Engineer: The target is a DUF1292 domain-containing protein from Veillonella.

Target sequence: MATDAILDFYDALDFEIIDFDGYDTLFVELLDDGTYATVSDDDGHMPDTLDTPIVFNVYDDTDSFQWSVSLNDSHQLQALLEEHTSTEDFLNALQMIRTENIENYQ

Starting minibinder sequence: SYEGLSKGEKEEVRKILKKNAKIAMIIYWNLNRGMEKIAKMLREVNVLIKQYGSEKLKEIRDLLKETWDGVKEAFEEMAKVRDMLVEEIKKL

Predicted starting complex, target first:
Amino acid sequence: MATDAILDFYDALDFEIIDFDGYDTLFVELLDDGTYATVSDDDGHMPDTLDTPIVFNVYDDTDSFQWSVSLNDSHQLQALLEEHTSTEDFLNALQMIRTENIENYQ
Amino acid sequence: SYEGLSKGEKEEVRKILKKNAKIAMIIYWNLNRGMEKIAKMLREVNVLIKQYGSEKLKEIRDLLKETWDGVKEAFEEMAKVRDMLVEEIKKL
């Protein structure tokens, strides 16, 4: 249903669609060393809407999964990308959100 | 060491290690997700405990915290498994 909206939104953020283990997956290169990311919903599939929670997944150049973080929706990801001028600052911000998500349980 | 293996034997070992590395990465991904989900459950149960004071909810919270600790430990160990498998593949 919102596939065109998803494609347009992520294309504007320089994501591309790749075949990842037989599934269409949102993909972006992050660093010159081959570090990349994918975006999925909580089940590992293409998000159905821009308002559904998403997971940002980071891999190294050997396709080894490194870490992931849940975001509230695609708009939060867009805001983070727009807020941070360098990839390093962006990734640090995601790591801070990840720490909050995992360790803020009191 | 792999030095005594034929090219065909090395390829068979490489195929098995790559399969296991993929499985390990899936498990590692799910453990990371589990820590986030359990933390969310803890935050929500704590709100209910503060509002209602239920001793049963406190028991649930304590069990969730214990589960979170276990998942975190498994996450750290699976990171080691992931790294060791990747390194073994490089030797072939």

Analyst: All structures and binding effects here are predictions rather than measurements, and they may be mistaken.

Engineer: What does E36R, in the binder's first helix, do?

Analyst: Predicted affinity falls. The glutamate hydrogen-bonds to the target's S70 and N101 and rests against I102. Arginine is longer and oppositely charged, so it probably cannot take over those bonds, though the variant has no reliable pose to confirm this. The starting design remains the current lead.

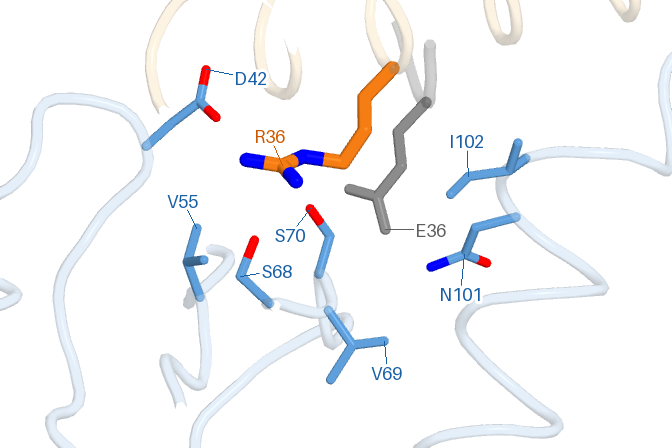
E36R, laid onto the starting pose near target S70, N101 and I102, with the old side chain gray, the new one orange and target residues blue. Throughout, dashed lines are the polar contacts of just the one model drawn; the description keeps to bonds found in a majority of the models.

Engineer: And M25Y, in the same helix?

Analyst: By the model, it is less likely to bind. Methionine lies against the target's loop residue S64. A rigid ring may fit poorly there, but the new contacts are uncertain.

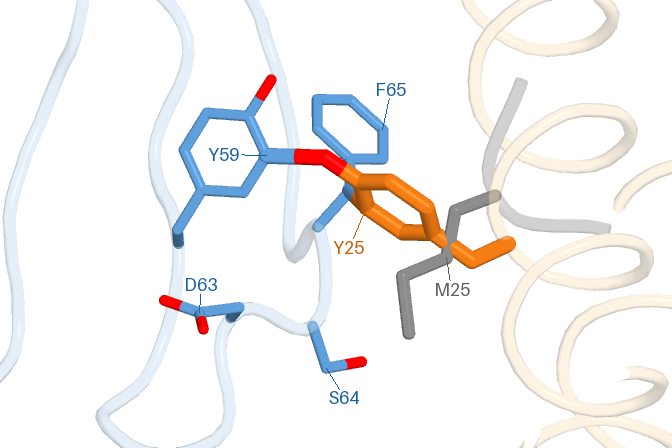
M25Y near target Y59, D63, S64 and F65.

Engineer: What about K37T+K65H, one in each helix?

Analyst: Predicted affinity drops. Binder K37 forms a salt bridge with target D42, and binder K65 leans on target Y105. Threonine cannot supply that charge, but with paired substitutions and no dependable pose, neither can be blamed alone.

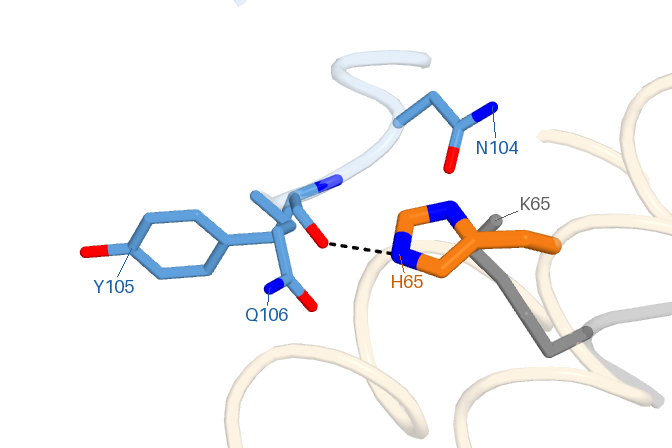
K65H near target N104, Y105 and Q106.

Engineer: How does M25K fare?

Analyst: The model makes binding less likely. Lysine puts a long, charged chain where methionine meets target S64. The acidic D63 is next door on the target, but the variant's placement is too uncertain to show any pairing.

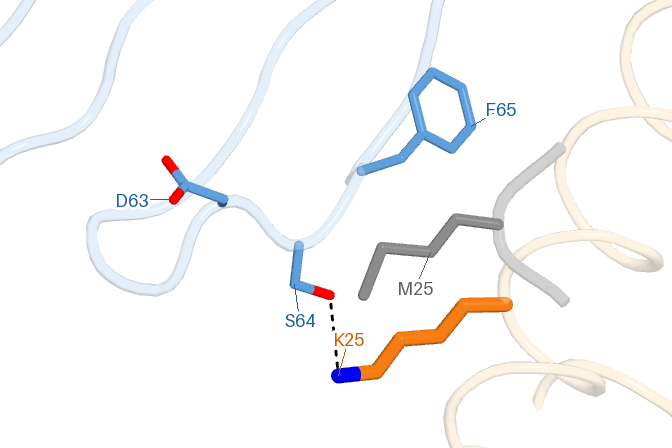
M25K beside target D63, S64 and F65.

Engineer: What happens with L42F+R82L?

Analyst: Predicted affinity falls. In the first helix, binder L42 touches target Y105; in the second, R82 hydrogen-bonds to the backbone of target F65. A leucine side chain cannot make that bond, and phenylalanine may crowd the tyrosine. The new pose is unresolved, and either could be responsible.

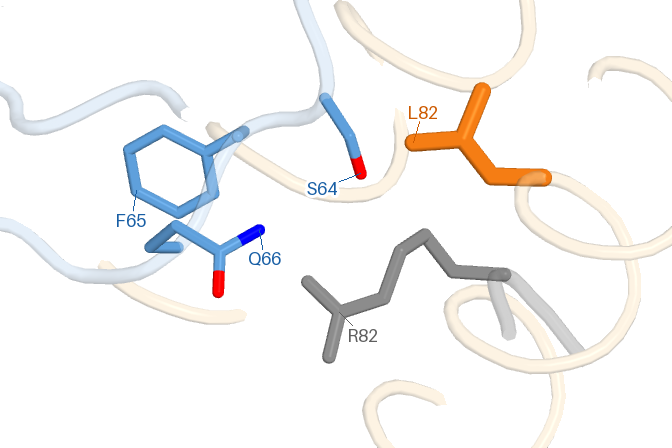
R82L near target S64, F65 and Q66.

Engineer: And M25N?

Analyst: Predicted affinity rises, and this variant becomes the current lead. Asparagine keeps the contact with target S64 and adds hydrogen bonds to the backbone of D63 and F65. A short amide seems to match this loop better than methionine, tyrosine or lysine. Elsewhere, binder K22 gains a salt bridge to target D21, while binder N32 and R82 settle against target F65 and S64, respectively.

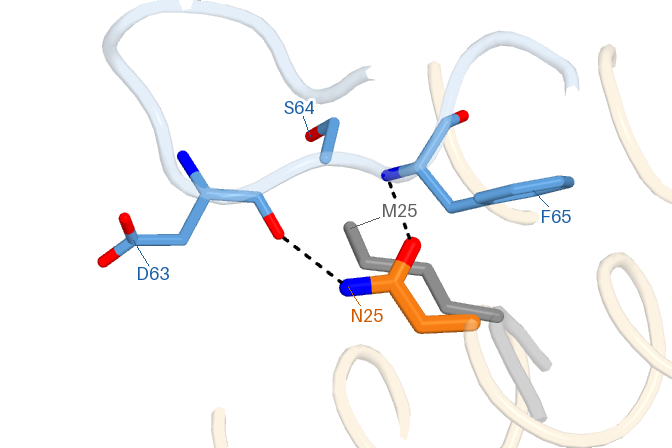
M25N beside target D63, S64 and F65.

Engineer: What does A39F do in the first helix?

Analyst: It is far less likely to bind, by the model. Alanine sits against the target's I102 and Y105, probably leaving no room for a phenyl ring. No trustworthy pose emerges, and alanine stays.

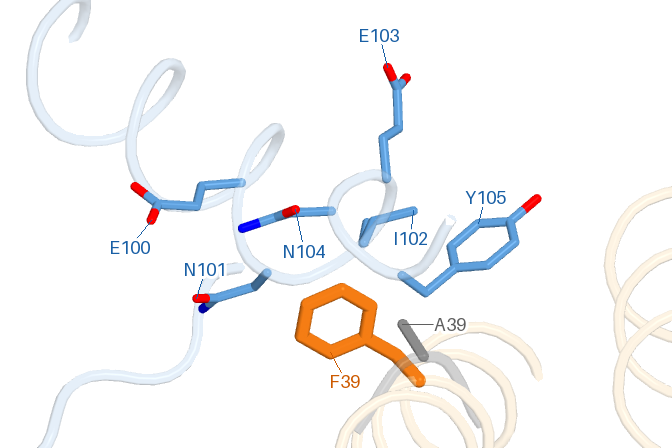
A39F, laid onto the earlier design's pose near target I102 and Y105.

Engineer: How about R33H, also in the first helix?

Analyst: Predicted affinity is about level, so arginine stays. It forms a salt bridge with target D42, touches V55 and hydrogen-bonds to S70, whereas histidine only grazes them. Binder E36 gains some packing against target S70, which might compensate, or the arginine's contacts may simply add little.

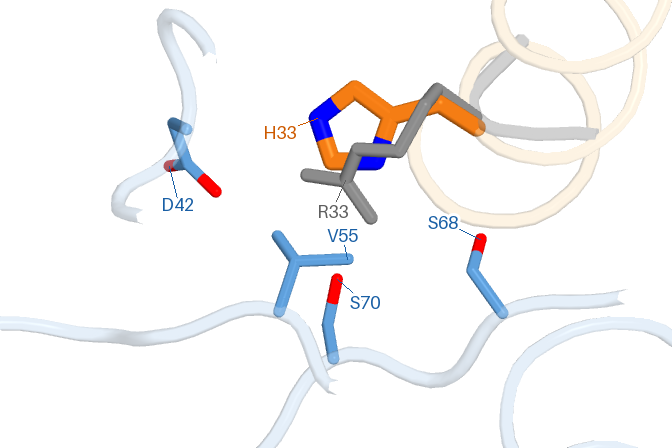
R33H near target D42, V55, S68 and S70.

Engineer: And E36F?

Analyst: Predicted affinity falls steeply. The variant cannot be placed with confidence, but a phenyl ring cannot reproduce glutamate's hydrogen bonds to target S70 and N101. Together with E36R, this suggests the site favors a hydrogen-bond acceptor.

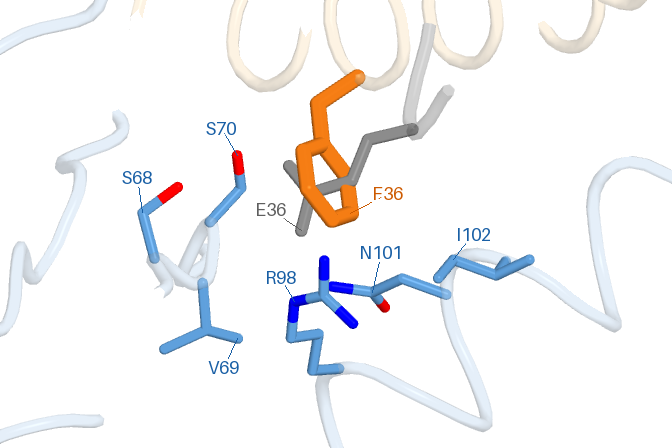
E36F near target S70, R98, N101 and I102.

Engineer: What comes of N32D, a helical turn earlier?

Analyst: By the model, it is far more likely to bind, and it becomes the current lead, retaining M25N. Aspartate has nearly asparagine's shape and keeps the contact with target F65 and the hydrogen bonds to S68. Its charge turns the hydrogen bond with target R98 into a salt bridge, the likely source of the gain. That comes despite binder R33 losing its bridge to target D42 while gaining a bond to S68, and binder E36 losing contact with target I102.

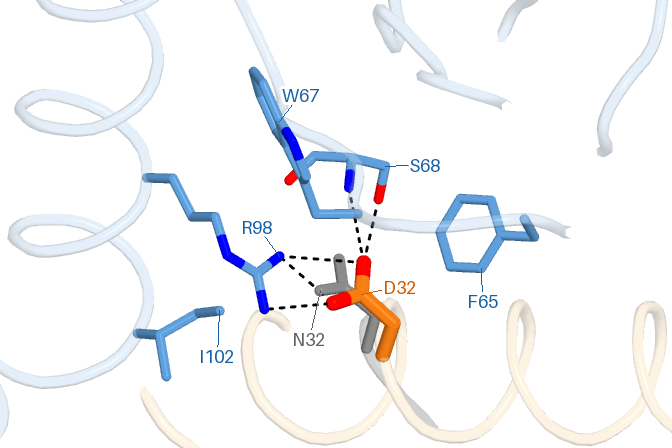
N32D among target F65, W67, S68, R98 and I102.

Engineer: What about I26K, in the first helix?

Analyst: Predicted affinity hardly moves, and the substitution is not kept. Neither side chain touches the target consistently. The bridge from binder R33 to target D42 returns without evident benefit.

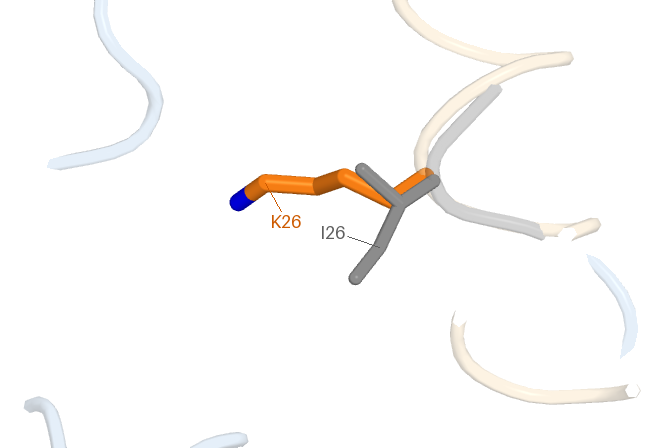
I26K, with no target residue close enough to be drawn.

Engineer: And D32S+R43I, both in that helix?

Analyst: The model makes binding much less likely. Serine still touches target F65 and bonds to the S68 side chain, but loses the S68 backbone bond and the R98 salt bridge. Isoleucine still meets target N104 and Y105, but lacks arginine's bonds to the backbone of N101 and N104. Binder E36 also loses its bond to target N101, and binder K65 its contact with target Y105. Lost polar contacts plausibly explain the fall, though each substitution's share is unknown.

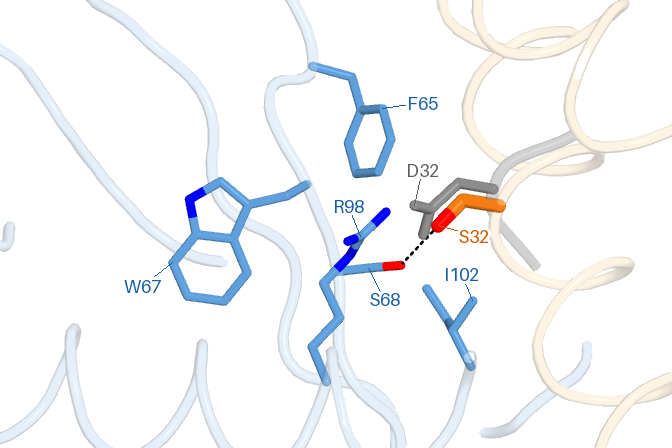
D32S near target F65, S68 and R98.

Engineer: How does Y28L+W68L, one in each helix, fare?

Analyst: Predicted affinity rises sharply, and both substitutions join the current lead. Binder L28 keeps the tyrosine's contact with target F65, while L68 keeps target Y105 but gives up I102. Binder K72 gains a salt bridge to target E103, binder N25 and E36 gain packing against target F65 and I102, respectively, and binder A39 loses touch with target Y105. Smaller side chains may let the helices seat better, but neither leucine can be credited alone.

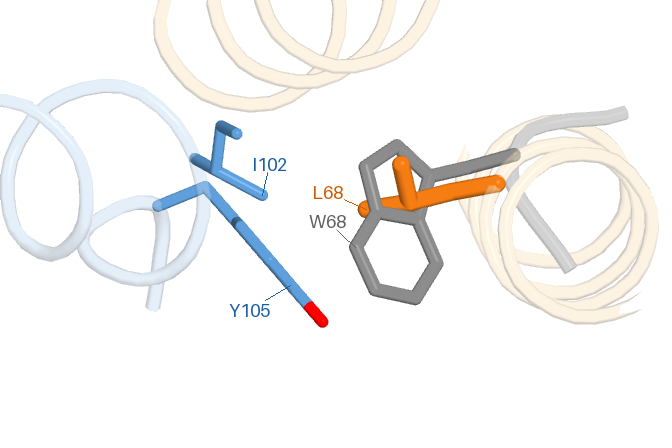
W68L beside target I102 and Y105.

Engineer: What does L42I do?

Analyst: It is about as likely to bind, by the model. Both isomers rest against target Y105, which seems to tolerate either branching pattern. Leucine stays.

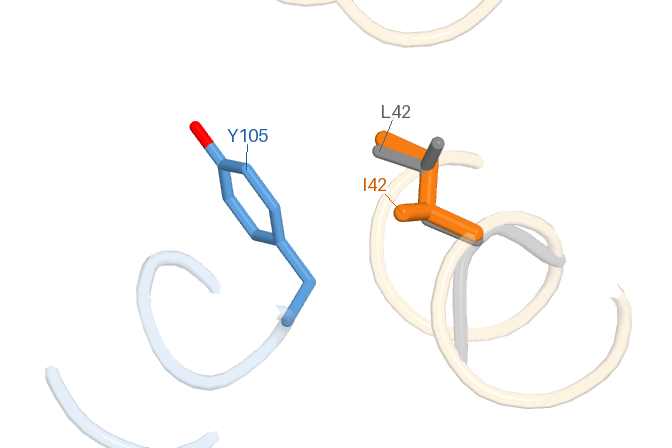
L42I beside target Y105.

Engineer: And E36R, now on the current lead?

Analyst: Predicted affinity falls, so glutamate stays. Arginine forms a salt bridge with target D42, touches V55 and bonds to S68 and S70, but gives up N101, I102 and the S70 backbone. Binder R33 trades contacts with target V55 and S68 for D43 and the D42 backbone, and binder D32 loses its bond to the target's S68 backbone. The new contacts apparently do not repay the disturbed network.

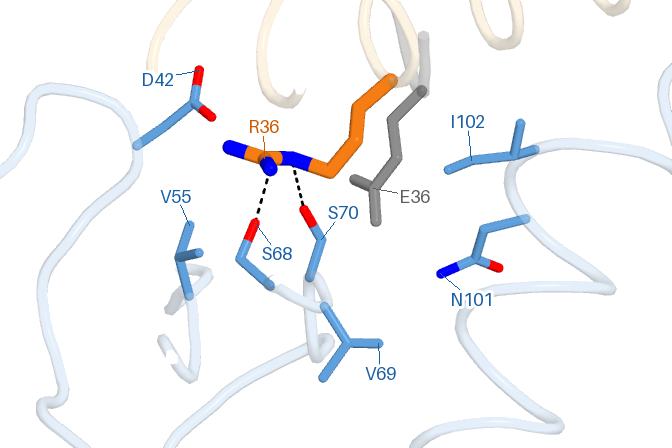
E36R near target D42, V55, S68, S70 and N101.

Engineer: What about F75D, in the second helix?

Analyst: Predicted affinity is essentially unchanged, and phenylalanine stays. Its ring touches target F65, whereas aspartate makes no lasting contact, so that packing appears dispensable.

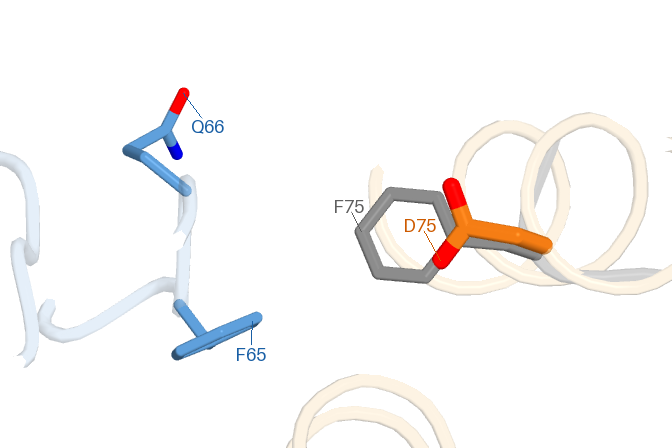
F75D near target F65 and Q66.

Engineer: Which variant ranks highest overall?

Analyst: M25N+Y28L+N32D+W68L, which has a confidently modelled interface and is predicted to be far more likely to bind than the start.

Its sequence: SYEGLSKGEKEEVRKILKKNAKIANIILWNLDRGMEKIAKMLREVNVLIKQYGSEKLKEIRDLLKETLDGVKEAFEEMAKVRDMLVEEIKKL

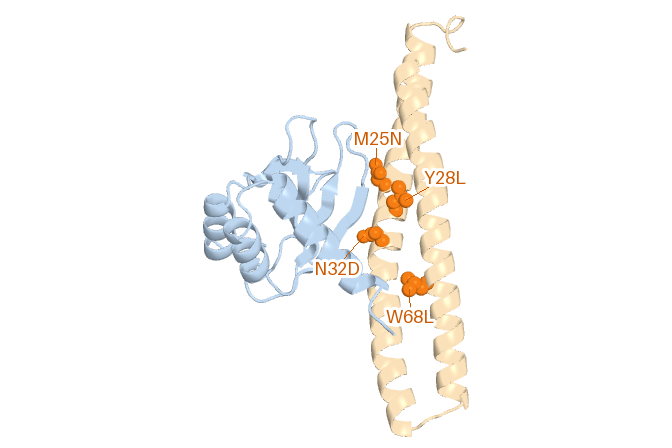
The whole final complex, with the target pale blue, the binder pale orange and side chains that differ from the start as orange spheres.

Engineer: What does this target want from a binder?

Analyst: The predictions favor well-fitted polar groups along the first helix: a short amide at 25 for the backbone of target D63 and F65, aspartate at 32 for target S68 and R98, and glutamate at 36 for target S70 and N101. Arginine at 43 may help through its backbone bonds, though that evidence comes from a paired substitution.

Around the target's F65, I102 and Y105, they favor modest hydrophobic side chains: leucines at binder positions 28 and 68, taken together, alanine at 39, and leucine or isoleucine at 42. Binder positions 26, 33 and 75 each tolerate the one substitution tried. The predictions disfavor tyrosine or lysine at 25, arginine at 36, K37T+K65H and L42F+R82L, and most strongly D32S+R43I and phenylalanine at 36 or 39.